The target is pentatricopeptide repeat-containing protein 2, mitochondrial-like isoform X1, from Homarus americanus.

Target sequence: MSMSAVLFTCRNILHKVPRTRGSGLSTPLWPSGCHHLFTPAALGLDNFTEVRERTAFQFTNMSDKFKMRMEEIIASKGKTMIFTEDLKNVVHLAEAKDEDLSLVMEMTKKFNQQHQGLRFGAFVFGPVVMRMYHHLNQPDAALQALQTKELDGFFDQMVSFQLAMDLLYKNERYQDVLDVFDLLQDKRI

Starting minibinder: YEKEFKKLFKLSKKMKGTKDQEALVEFLEYIMEFIQAYVDYQIAKLEGLSPEERKAYLKREGLIF

Backbone model:
Amino acid sequence: MSMSAVLFTCRNILHKVPRTRGSGLSTPLWPSGCHHLFTPAALGLDNFTEVRERTAFQFTNMSDKFKMRMEEIIASKGKTMIFTEDLKNVVHLAEAKDEDLSLVMEMTKKFNQQHQGLRFGAFVFGPVVMRMYHHLNQPDAALQALQTKELDGFFDQMVSFQLAMDLLYKNERYQDVLDVFDLLQDKRI
Amino acid sequence: YEKEFKKLFKLSKKMKGTKDQEALVEFLEYIMEFIQAYVDYQIAKLEGLSPEERKAYLKREGLIF
């Protein structure tokens, strides 16, 4: 099957899809650029930025102390609980540097492990962590997180996949976008 | 939507490893539009739910805390 035949089939599939009232203008085949469909507001990125700013203000001059305390909890390898508030704070305080990304990953793994017996808790945080990777422009970390066995099920939300695909697309990681899309085949979303 | 997803997954396998980057980008844009339409459909199904039910859905999807 040629690439033109593939694209023609895609057009026919999209023609069958119901459109929301938000596209009241006559829509051509596919408008230029996907940023019209994956806006920051649609992905929750505006709200994430807002919470991030509030968290930074709340932790003025205390962010490094908080991160050091979280590092101590991780290093202890004990059974110290990672609380919902701790994960929320570290995710919104993280910067694009290896120390922060590693801390968030280890806290996320520990949080997920500690809450495996809870029916719904761990799934709420998948999108928040992925929004962090998107905000910090970390496509490799996002892709790695989706492939992390300790986090199986953690990112089982459609918005988490949208965030990862958008991040990868914006970084011209097109084959990786396909790989993320193929992961949806194995999910119950 | 399930049947349409299955068709797109089959087409994705044909696009894997392609060297035609322009066609790949166009295909990805179709996929992303389709996913957005699916998400919009799921959100529209929330019409008629109580404020508590909508809030629970939004938390589950990670849109709010």

Every structure and outcome here comes from computation, and no affinity has been measured.

What happens with E29L, in the binder's second helix? Predicted affinity falls sharply. Glu29 lies against the target's Tyr169 and hydrogen-bonds to it, a bond that leucine cannot make. The variant cannot be placed reliably on the target, so its contacts are unknown.

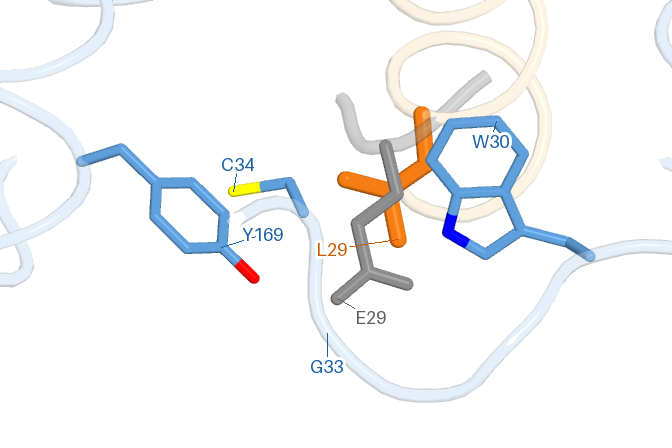
E29L overlaid on the earlier pose near the target's Trp30 and Tyr169, with the old side chain gray, the new one orange and target residues blue. Only one of the repeated predictions is pictured each time, with dashes for its possible hydrogen bonds; the text goes by what most predictions agree on, which may be fewer bonds.

How does Q36L, further along that helix, compare? It ranks about level with the baseline. Gln36 touches the target's Phe38 and hydrogen-bonds to Gln162, whereas leucine only grazes the target's Leu37 and Phe38. The binder's Val39 also loses the target's Met158. The hydrogen bond appears dispensable.

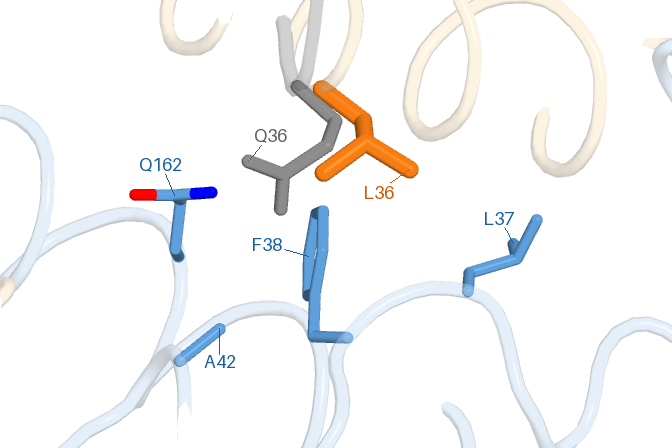
Q36L with the target's Leu37, Phe38 and Gln162.

What about V25R in the second helix, together with I64V in the C-terminal loop? Predicted affinity hardly moves. Arginine keeps valine's contacts with the target's Tyr169 and Tyr174 and adds a hydrogen bond to Tyr169, without evident benefit. Neither residue at binder position 64 makes lasting contact.

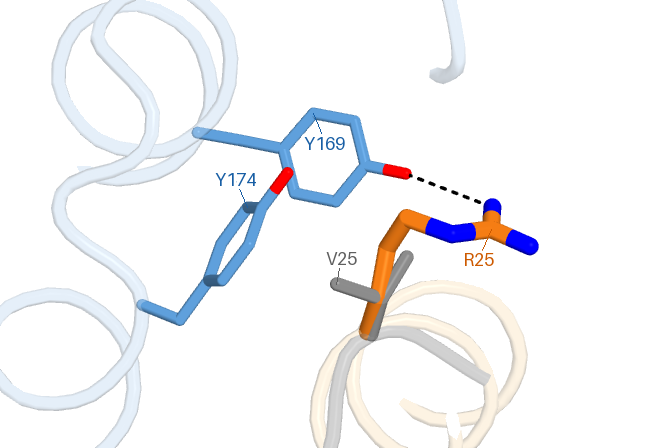
V25R beside the target's Tyr169 and Tyr174.

How does the binder fare with E29A? This mutation is expected to reduce affinity greatly, and again the model finds no trustworthy binding arrangement. Small alanine does as poorly as larger leucine, which suggests that the trouble is losing the carboxylate and its bond to the target's Tyr169.

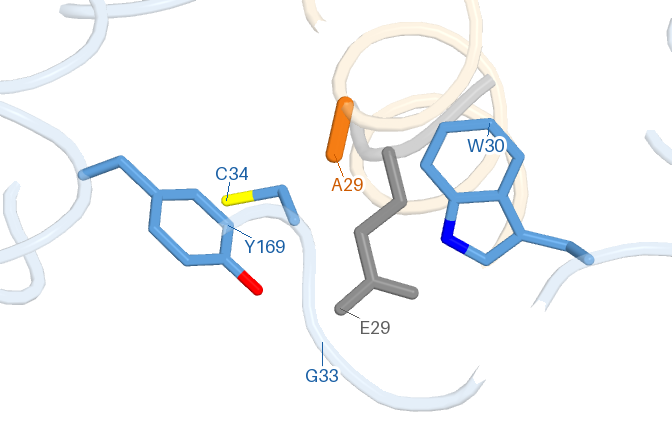
E29A overlaid on the earlier pose near the target's Trp30 and Tyr169.

What does S12A do in the first helix? It leaves predicted affinity essentially unchanged. Ser12 rests against the target's Phe181 and hydrogen-bonds to Asp182. Alanine keeps only the contact with the ring, so a small side chain seems sufficient even without a hydroxyl.

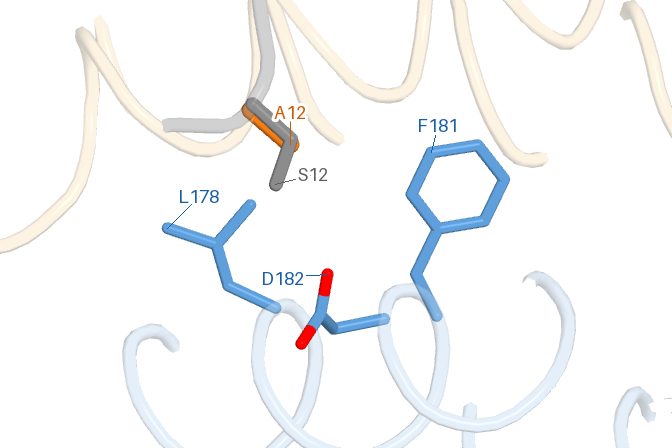
S12A beside the target's Phe181 and Asp182.

What follows from I64M, in the C-terminal loop? The design ranks much as before. Methionine, like isoleucine and valine, has no persistent partner on the target, which probably explains why these hydrophobic side chains are interchangeable here.

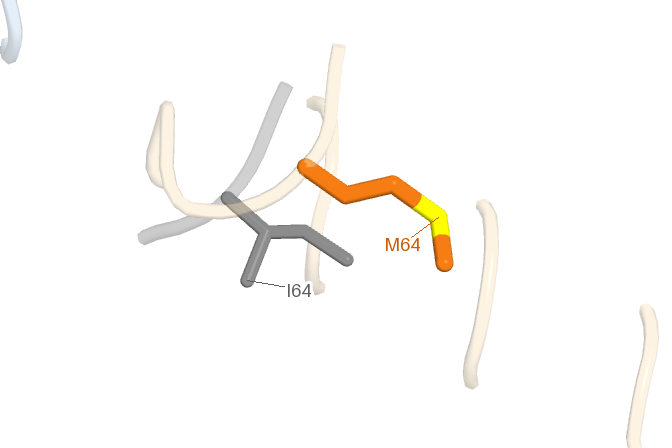
I64M, with no target residue near enough to draw.

What is the effect of L11F, in the first helix? Predicted affinity holds steady. Leu11 meets the target's Met1, Val6 and Thr9, and the larger ring also reaches Cys10. Meanwhile the binder's Met15 loses the target's Val6, so the gain and loss may cancel.

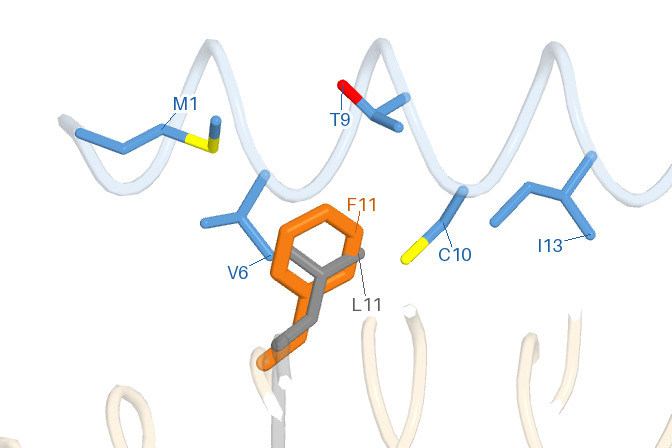
L11F among the target's Met1, Val6, Thr9 and Cys10.

And F34V, in the second helix? No appreciable change in affinity is expected. Phe34 spans the target's Ile13, Leu14 and Val17, while valine reaches only Leu14. Full coverage of this hydrophobic patch apparently is not required.

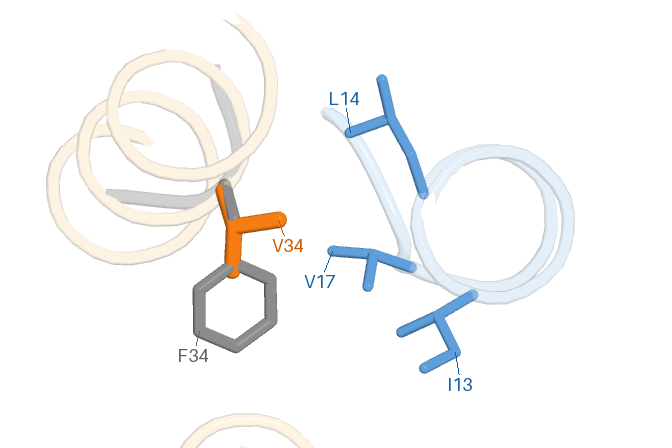
F34V facing the target's Ile13, Leu14 and Val17.

What comes of F65Y, at the binder's C-terminus? Predicted affinity rises, and this design becomes the baseline. Phe65 sits against the target's His92 and Val128. Tyrosine keeps Val128, adds Val51 and Phe123, and hydrogen-bonds to His92. The site plausibly suits a ring that can nestle among nonpolar side chains while offering histidine a polar partner.

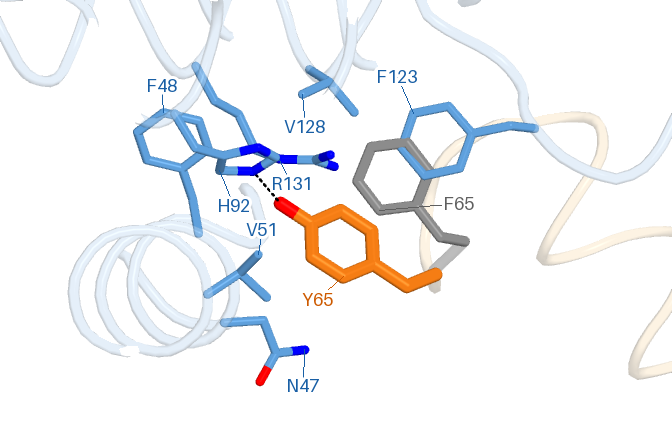
F65Y with the target's Val51, His92, Phe123 and Val128.

How does S12I, in the first helix, compare with this baseline? It ranks lower and is dropped. Isoleucine still touches the target's Phe181 but cannot hydrogen-bond to Asp182. The binder's Lys14 gains the target's Val6, while the binder's Lys16 loses a salt bridge to the target's Asp179. Since alanine gives up the same hydrogen bond at no clear cost, isoleucine's branched bulk is the likelier problem.

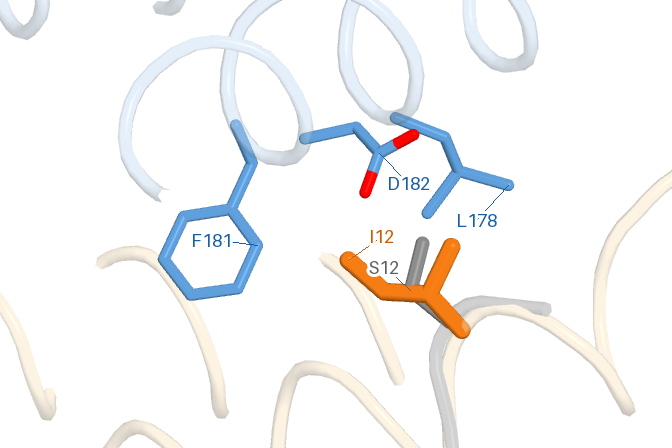
S12I near the target's Leu178, Phe181 and Asp182.

What if F9H in the first helix accompanies E29D in the second? Predicted affinity stays about where it is. Histidine retains phenylalanine's contacts with the target's Phe181 and Gln185 but loses Leu184. Aspartate no longer lies snugly against the target's Tyr169, yet still hydrogen-bonds to it. Although E29D is not tested alone, the contrast with leucine and alanine supports a need for that polar interaction.

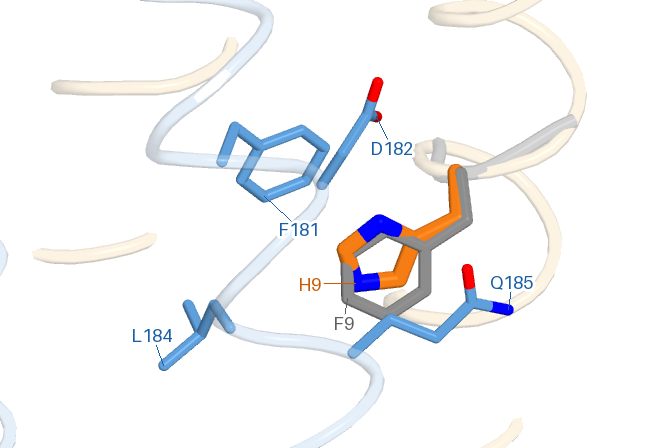
F9H beside the target's Phe181, Leu184 and Gln185.

Where does F27Y, in the second helix, leave the design? It ranks alongside the baseline. Both rings contact the target's Val6, Cys10 and Leu178, and the hydroxyl finds no hydrogen-bond partner on the target. The binder's Ile31, Met32 and Ala44 pick up the target's Met165, Asp166 and Thr20, respectively, to no apparent advantage.

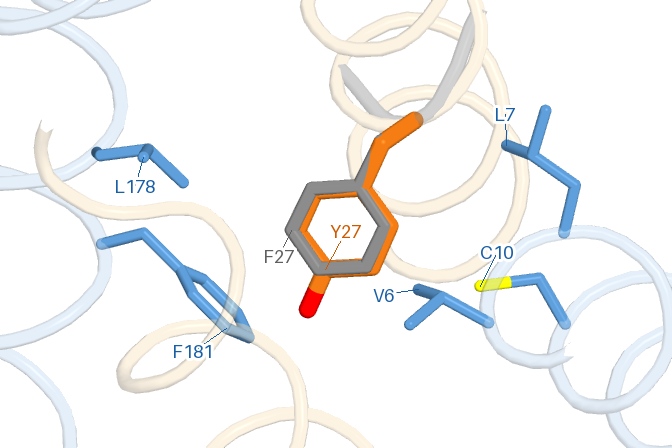
F27Y among the target's Val6, Cys10 and Leu178.

What happens when F27E is paired with L63S, in the C-terminal loop? The pair is expected to reduce affinity, so the baseline stays. Glutamate leaves the ring's nonpolar partners and merely brushes the target's Ser23. Serine exchanges leucine's contact with the target's Val159 for a backbone hydrogen bond to Asn47.

The binder also shifts. Its Tyr1 loses the target's Val17, and its Glu4 and Lys7 lose the target's Ile13, while new hydrogen bonds form to the target's Gln185 and Arg131. A charge at a hydrophobic site is a plausible cause, but the two mutations cannot be judged separately.

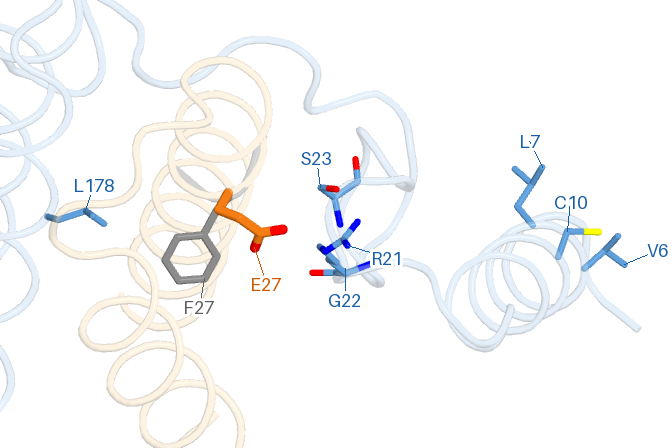
F27E with the target's Val6, Cys10, Ser23 and Leu178.

How do L28I and Y41A, both in the second helix, fare together? They are expected to enhance affinity, and both join F65Y in the baseline. Isoleucine meets the same target residues as leucine: Tyr169, Tyr174, Val177 and Leu178. Tyr41 only skims the target's Thr20, and alanine makes no lasting contact. The binder's Met32 gains the target's Asp166, while the binder's Val25 loses the target's Tyr169. These contacts do not explain the improvement, and neither mutation can be credited alone.

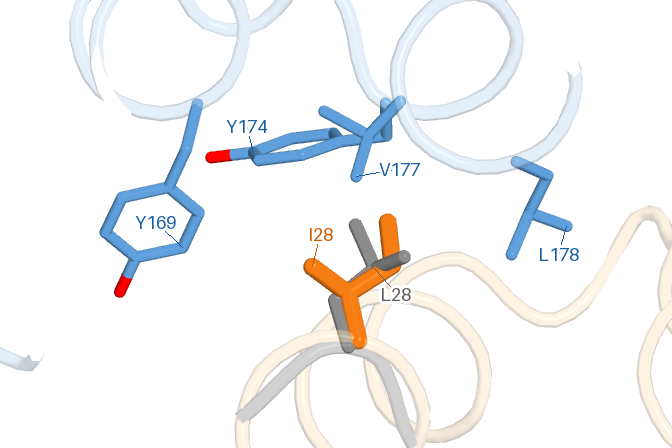
L28I among the target's Tyr169, Tyr174, Val177 and Leu178.

What of Y1V at the N-terminus, combined with K59L in the third helix? Predicted affinity is little changed. The binder's first residue trades the target's Val17 for Pro18, and position 59 only grazes the target's Val124, whether as lysine or leucine. The binder's Tyr65 gains the target's Phe48, but its Tyr38 loses a hydrogen bond to the backbone of the target's Ile189. Both mutated positions look peripheral.

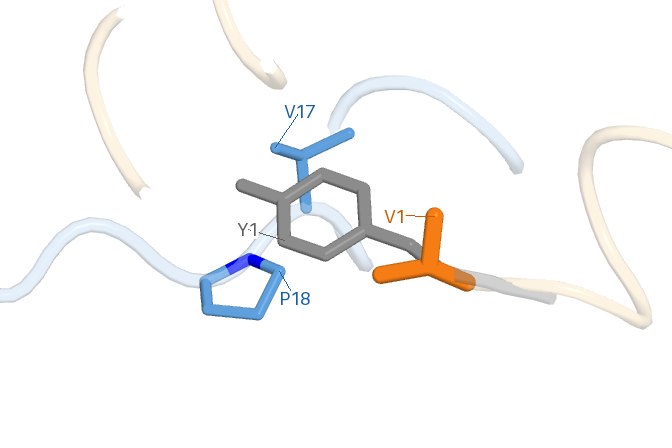
Y1V near the target's Val17 and Pro18.

What does the charge reversal K3E do in the first helix? The ranking is about the same, and the baseline is kept. Neither lysine nor glutamate engages the target steadily, so the charge here probably matters little.

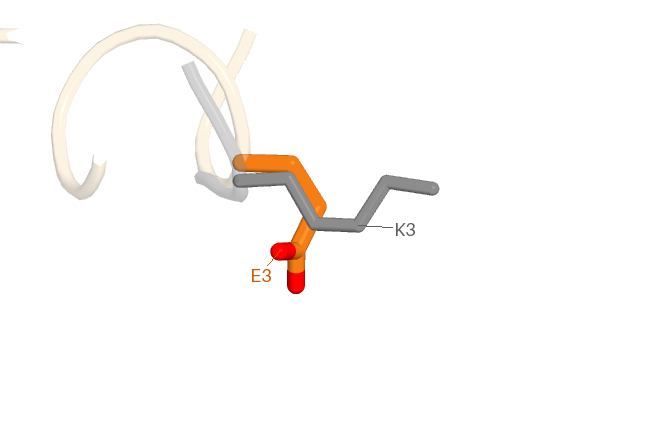
K3E, with no target residue within drawing range.

The best design carries F65Y, L28I and Y41A. It ranks far higher than the starting minibinder, and its interface is predicted with confidence.

Final sequence: YEKEFKKLFKLSKKMKGTKDQEALVEFIEYIMEFIQAYVDAQIAKLEGLSPEERKAYLKREGLIY

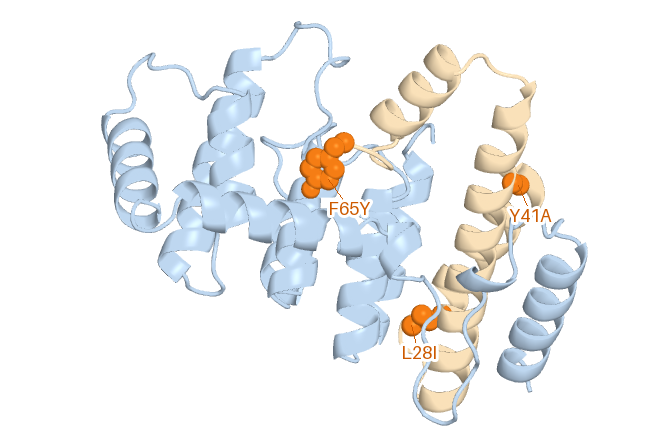
The final complex, with the target pale blue, the binder pale orange and the side chains that differ from the start as orange spheres.

So what does this target want from a binder? The predictions favor a carboxylate at binder position 29, able to hydrogen-bond to the target's Tyr169, and a tyrosine at position 65, reaching the target's His92 amid nonpolar neighbors. They also favor a small residue at position 12, an aromatic ring at 27, and isoleucine at 28 paired with alanine at 41.

Much of the modelled interface is hydrophobic. The binder's Phe5, Leu8, Phe9, Ile31 and Ile35 surround the target's Phe181, and its Leu24, Phe27 and Ile28 cover the target's Leu178, though most of these positions go untested. Binder positions 3, 11, 34, 36 and 64 tolerate the substitutions tried, and extra contacts alone do not ensure a higher rank.

The predictions argue against leucine or alanine at binder position 29, branched bulk at 12, and glutamate at 27 combined with serine at 63.